Redesigning a minibinder against a universal stress protein

The target is a universal stress protein from Betaproteobacteria.

Target sequence: MYKHLLLPTDGSALAGKAIVKGLALAKAFNARVTLVSVVPEFRMVADESFAVPMSAQLKGRYEKEAIARAAGMLRKLQQKAAKSGVKADIVAVTGDLPYRQIIATARSRKCDLVVMASHGRRGLTGLLLGSETVKVLTHSKTPVLVVR

Starting binder: MLRYAQNRPNGRLIAEAHQEGDFFHIHFTYTIGGKTFEASAAYDIEDLRRDFDEEGGTFSFDKSSSPFSEDAKKKFKELVRDPVSAILHVFFA

Predicted starting complex, target first:
Amino acid sequence: MYKHLLLPTDGSALAGKAIVKGLALAKAFNARVTLVSVVPEFRMVADESFAVPMSAQLKGRYEKEAIARAAGMLRKLQQKAAKSGVKADIVAVTGDLPYRQIIATARSRKCDLVVMASHGRRGLTGLLLGSETVKVLTHSKTPVLVVR
Amino acid sequence: MLRYAQNRPNGRLIAEAHQEGDFFHIHFTYTIGGKTFEASAAYDIEDLRRDFDEEGGTFSFDKSSSPFSEDAKKKFKELVRDPVSAILHVFFA
């Protein structure tokens, strides 16, 4: 039986639905939870040679603010989990490749199941999975359950 | 649709489940040592909910499309026990 679930979220409505189902599952298994949000690394489209000193300052400030916002969102979900009797830890990390951070977090936190959304905003007819979800399913050594 | 995947250095288990009408369909693909085993089942949802409420519906080889030996069926049943429980908890949640 699963004992430690990893629940990724990007704050979207579809990720929120997967969180609800993941918390219900954790309660049913009497499992603990790690909530993870991957914040994109700061990237500039413009030529960085113009703004090398300003780019470094902008990168640092963007990442601090984005991590703080992600952590705030995760704390609200942690409170929701606690109201349901589920112990949850939170992790907010930066990365350009969310699936790699999800897999790394599952490994470092010794999670035994990842529960995540199929994809969301582009639920086009015929599309079953978003690209990050496919990559987690393909590369994770931790079992993955995808929900809608 | 629900999808479960477990990758191992020496194998992979995939389960895919969906509802169609009054039936719950589940399909397993299990690859180990270069061999692929498949099993499929369909359950009446009312029967499945009853079994789930009475302590976890389990996958039955009696409805499988794959010919397994009795030893292989027993091992496969043990292998999918936790994945099936997770799938059914989410499906009925």

All structures and outcomes here are computed predictions, and none has been checked by experiment.

1. Q: Binder V90, in the second helix, rests against target K21 and V147. Is predicted binding lower or higher after V90Y? A: Much lower. The model can no longer place the binder reliably, so the new contacts are unknown. A tyrosine ring may be too large for the space valine fills.

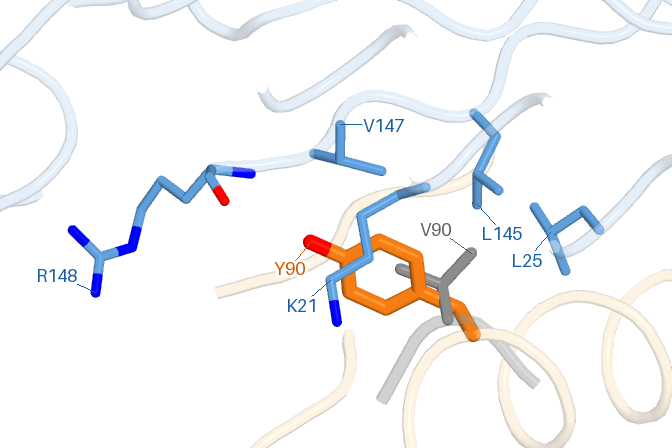
V90Y near target K21, L25, L145, V147 and R148, with the old side chain gray, the new one orange and target residues blue. The close-ups each come from a single predicted structure, whose polar contacts are dashed; some don't hold up in repeat predictions, and the text doesn't count them.

2. Q: Binder P83, in the same helix, only grazes target Y2. Can P83N be regarded as beneficial? A: No, it is predicted to be highly detrimental, leaving no trustworthy docking position. So light a contact hardly explains this. Proline may instead help shape the helix.

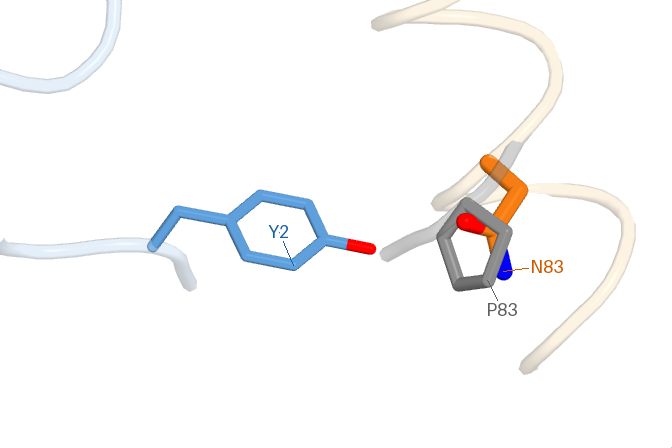
P83N laid onto the earlier design's pose, beside target Y2.

3. Q: Binder R3, in the first strand, forms a backbone hydrogen bond with target V146. What does R3V do to complex formation? A: It is predicted to favor it strongly, and this design becomes the template for further replacements. The same bond remains, so the contacts do not explain the gain. Valine suits strands and may fit the hydrophobic surroundings better than a charged arginine.

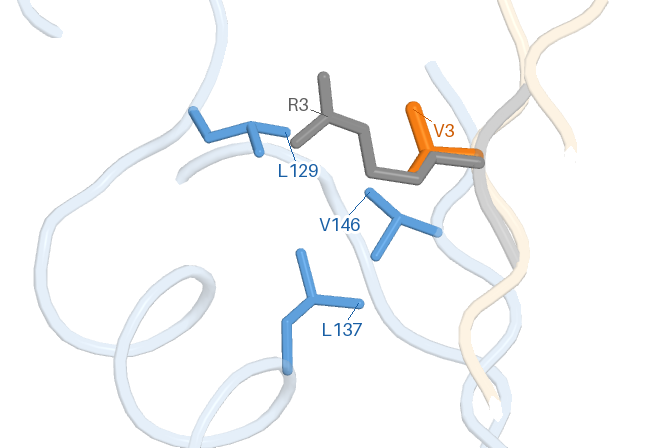
R3V with target L129, L137 and V146.

4. Q: Binder L2 leans on target V147, binder Q6 on target P143, and binder N7 hydrogen-bonds to the target backbone at L137, T138 and S140. With L2R, Q6M and N7G, does the binder hold on any differently? A: Yes, its predicted hold is far weaker and its placement uncertain. Losing leucine's hydrophobic contact or asparagine's hydrogen bonds could matter, but the three replacements cannot be separated.

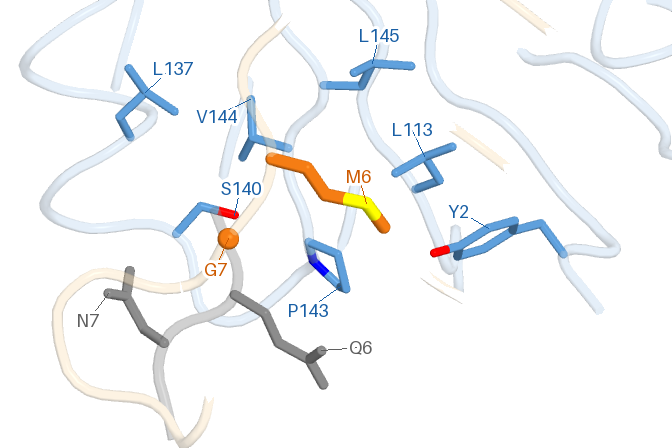
N7G and Q6M laid onto the earlier design's pose, near target L137, S140 and P143.

5. Q: Binder M1 brushes target V146, V147 and R148, while binder D82 touches target Y2 and hydrogen-bonds to the backbone of target M1. Do M1E and D82A reduce the binder's hold? A: No, the predicted hold becomes firmer, and both enter the template. E1 forms a salt bridge with target R148, A82 keeps only the Y2 contact, and binder S85 now meets target F29. The charge pairing could help, as could removing an acid beside aromatic residues, but neither is tested alone.

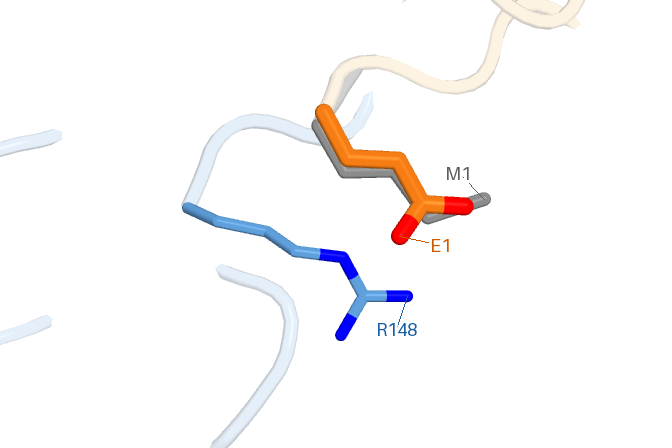
M1E beside target R148.

6. Q: Binder Q6 touches target P143, binder N7 bonds to the target backbone at L137, T138 and S140, and binder H89 lies against target L25, A28 and F29. Is predicted binding lower or higher after Q6M, N7Y and H89M? A: Far lower, with no dependable model of the complex. This trial shares Q6M and the loss of N7 with trial 4, making both suspects, though H89M may also contribute.

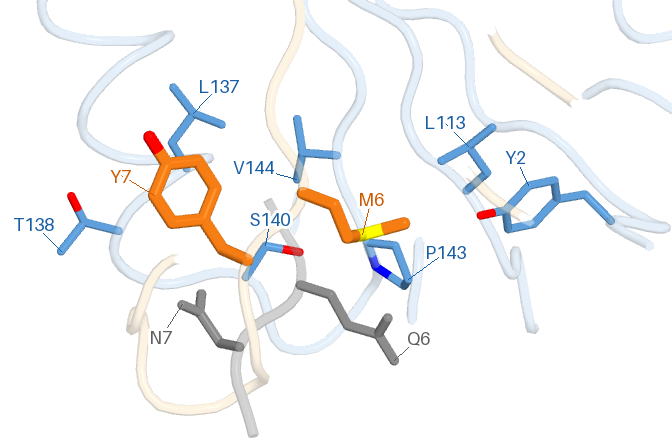
N7Y and Q6M laid onto the earlier design's pose, near target L137, T138, S140 and P143.

7. Q: Binder L2 sits against target V147. Is L2E beneficial for engaging the target? A: No, it is predicted to be very detrimental. E2 contacts target L128 and forms a salt bridge with target R148, but leaves V147, and binder S85 loses target F29. The charge pair apparently cannot make up for the hydrophobic contact.

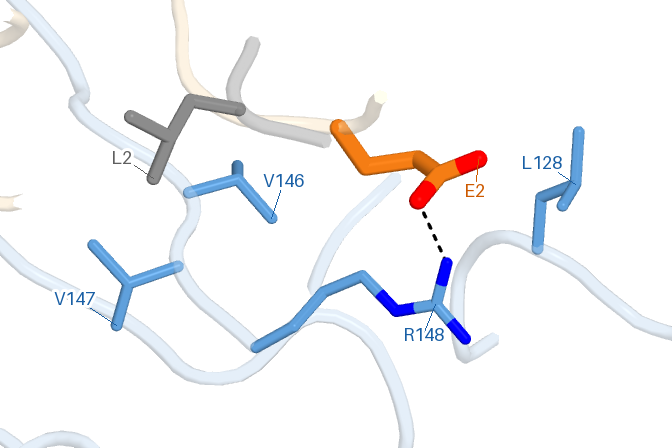
L2E among target L128, V146, V147 and R148.

8. Q: Binder R12, in the second strand, hydrogen-bonds to the backbone of target L137, and binder V90 now touches target K21, L25, L145 and V147. How do R12F and V90Y affect complex formation? A: It is predicted to be strongly disfavored. F12 just skims L137, and Y90 loses L145. Binder L2 and A5 gain target L145 and L137 respectively, but binder A86 loses target L25 and F29. Given trial 1, the likelier cause is tyrosine displacing the helix.

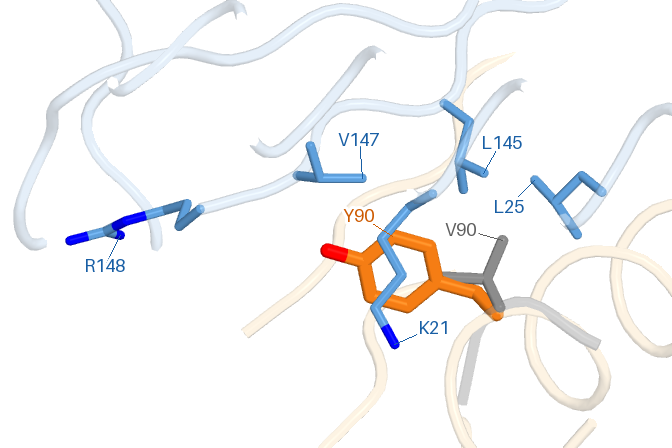
V90Y among target K21, L25, L145, V147 and R148.

9. Q: Binder A86 nestles against target Y2, L25 and F29. If we swap in A86V, does the binder hold on differently? A: Yes, it is predicted to hold far less well. V86 reaches target L113 and L145 but loses L25, and binder S85 parts from target F29. Even two extra methyl groups, branching close to the backbone, may disturb how the helix sits.

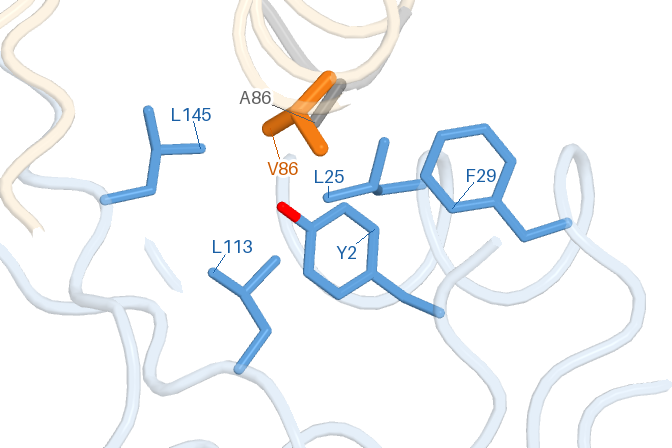
A86V among target Y2, L25, F29, L113 and L145.

10. Q: Binder A5 pairs with target V144 through a backbone hydrogen bond. Does A5S weaken the hold? A: No, the predicted hold is about the same, and the template keeps alanine. Serine retains the bond and is probably small enough to fit the same space.

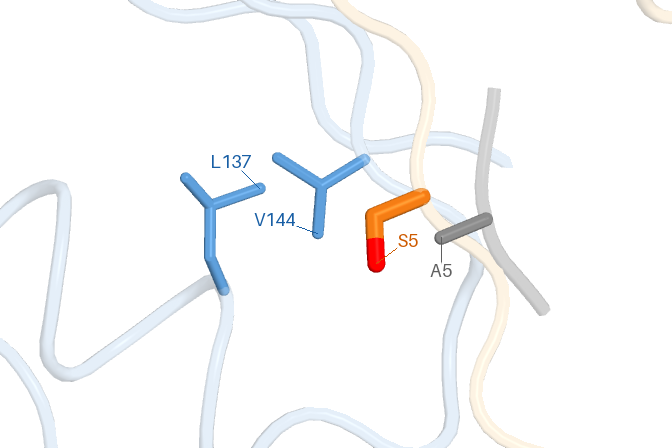
A5S with target L137 and V144.

11. Q: Binder R12 hydrogen-bonds to the backbone of target L137. Is predicted binding lower or higher after R12M? A: Neither; it is essentially unchanged, and R12 stays. M12 only brushes L137, while the backbone of binder A93 gains a hydrogen bond to target K21. The arginine's bond seems dispensable.

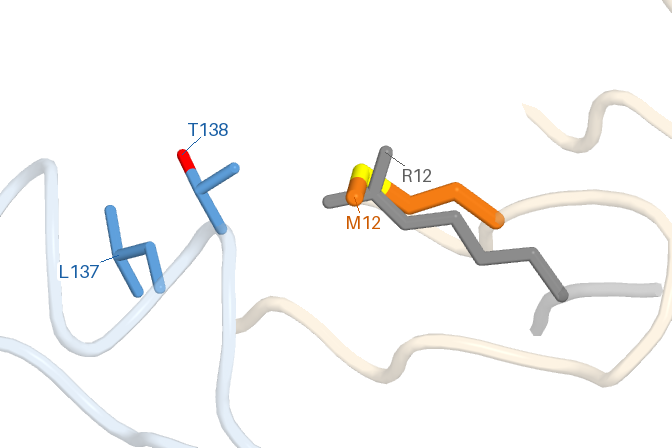
R12M near target L137 and T138.

12. Q: Binder Y4 hydrogen-bonds to target Y2 and touches target P143, while binder G11, in the second strand, and G56, in a loop, make no lasting target contact. Are Y4F, G11S and G56S beneficial? A: Yes, they are predicted to be, and all three join the template. F4 gives up the hydrogen bond and lies against target P143 and L145, and binder V3 gains target L137. Phenylalanine may suit this nonpolar patch, but the serines could also help by stiffening the binder, so the credit belongs to the group.

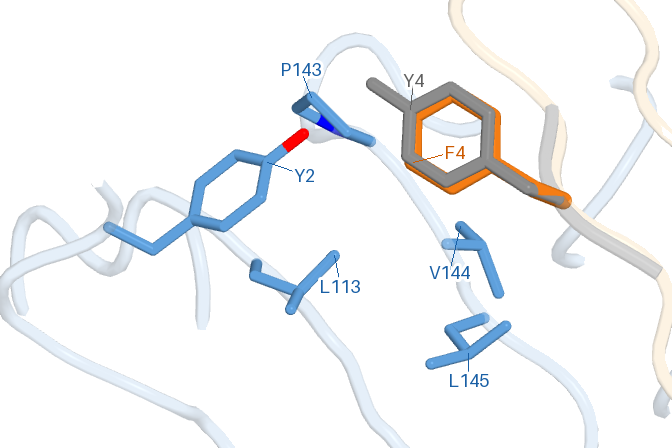
Y4F among target Y2, L113, P143, V144 and L145.

13. Q: Binder R12 now only grazes target L137 and T138. What does R12I do to complex formation? A: It is predicted to leave it about the same, so the template stands. I12 makes no persistent target contact, and binder N7 loses its bond to target T138. Position 12 again looks peripheral.

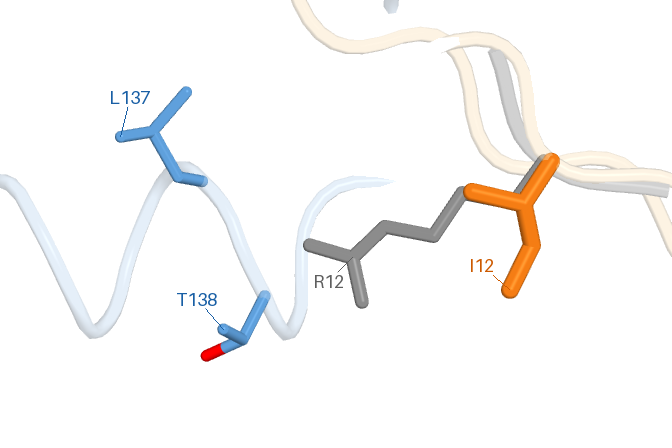
R12I near target L137 and T138.

14. Q: Binder F4 touches target P143 and L145, and binder R12 skims target L137 and T138. Binder V90 contacts target K21, L25 and L145, its backbone bonding to K21. With F4W, R12S and V90T, does the binder hold on differently? A: Yes, the predicted hold is weaker. W4 adds a hydrogen bond to target Y2, and binder Q6 one to the backbone of target K141. However, S12 leaves the target, T90 loses L25, binder V3 loses L137, and binder N7 loses its bonds to target T138 and S140. Since position 12 tolerates other changes, the bulkier ring or the polar threonine seems more likely responsible.

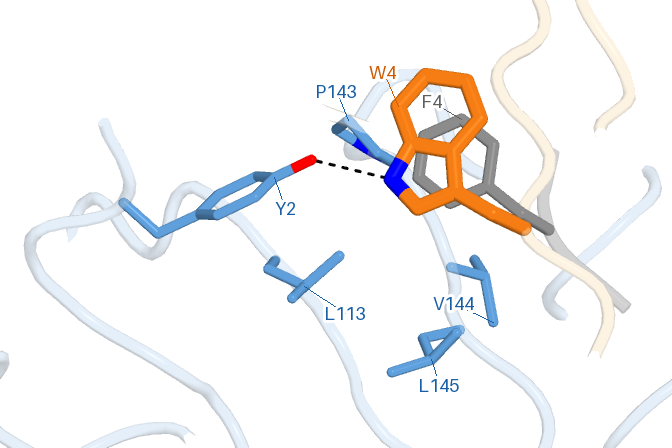
F4W among target Y2, L113, P143, V144 and L145.

15. Q: Binder N7 bonds to the target backbone at L137, T138 and S140, and the backbone of the binder's terminal A93 bonds to target K21. Do N7H and A93Q reduce the hold? A: No, the predicted hold barely changes, and neither is kept. H7 retains only the L137 bond, Q93 bonds to the backbone of K21 and touches target K21 and A24, and binder V90 loses target L145. Gains may offset losses, or histidine may be an adequate substitute.

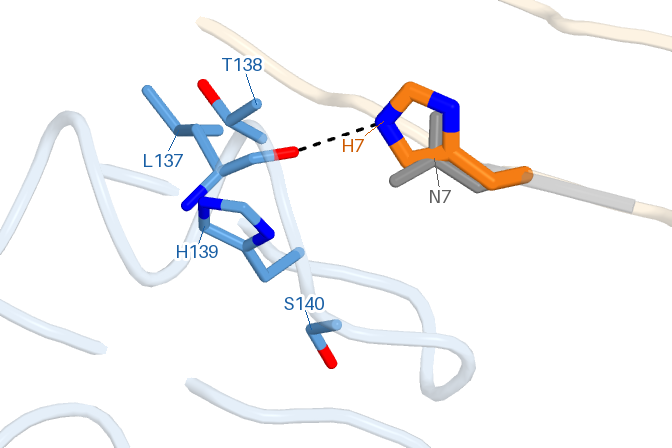
N7H beside target L137, T138, H139 and S140.

16. Q: Binder L2 contacts target V147, and binder A82 contacts target Y2. Is predicted binding lower or higher after L2I and A82L? A: Neither, and the template is unchanged. I2 shifts to target L145, L82 spreads across target M1, Y2 and F29, and binder S85 loses target M1. Both positions remain hydrophobic, which may be why the pair is tolerated.

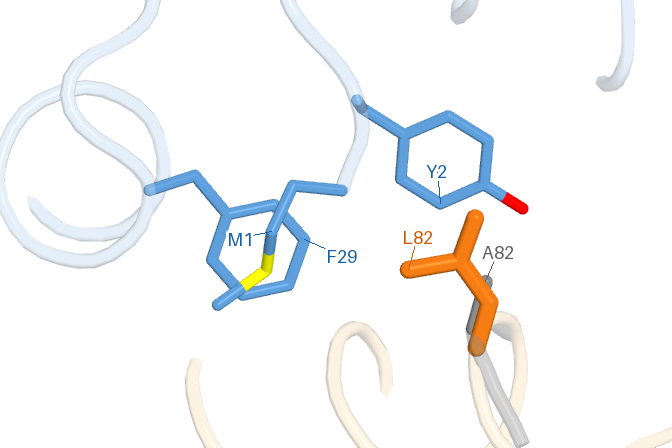
A82L with target M1, Y2 and F29.

The best design is the template from trial 12, carrying M1E, R3V, Y4F, G11S, G56S and D82A. Its interface is modelled confidently, and it is predicted to bind far better than the starting binder.

Final binder: ELVFAQNRPNSRLIAEAHQEGDFFHIHFTYTIGGKTFEASAAYDIEDLRRDFDEESGTFSFDKSSSPFSEDAKKKFKELVRAPVSAILHVFFA

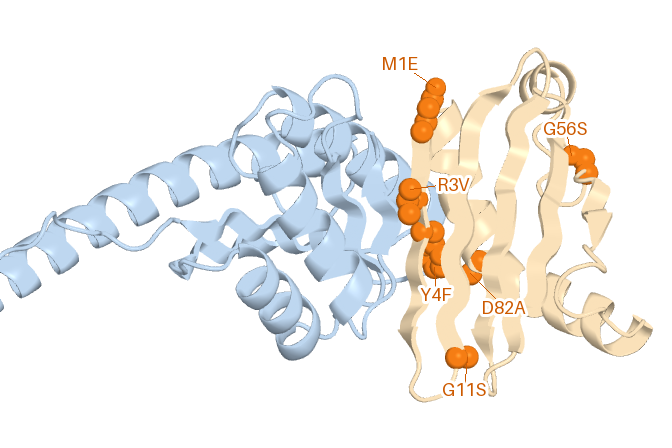
The final complex, with the target pale blue, the binder pale orange and side chains that differ from the start as orange spheres.

For this target, the predictions favor a strand and a helix working together. Binder positions 1, 3 and 5 pair through the backbone with target R148, V146 and V144. Along that strand, the predictions prefer an aliphatic residue at 2, valine at 3 and a small residue at 5, and they tolerate a hydrogen-bond donor such as asparagine or histidine at 7. Glutamate at 1, phenylalanine at 4 and alanine at 82 are supported only as parts of combined replacements.

On the helix, the predictions favor keeping P83, a small alanine at 86 and a compact, nonpolar valine at 90, with H89 helping to cover the target's L25, A28 and F29 patch. Position 12 appears flexible in what it accepts. The things to avoid are charge at 2, extra bulk at 86 or 90, and replacing Q6 and N7 together.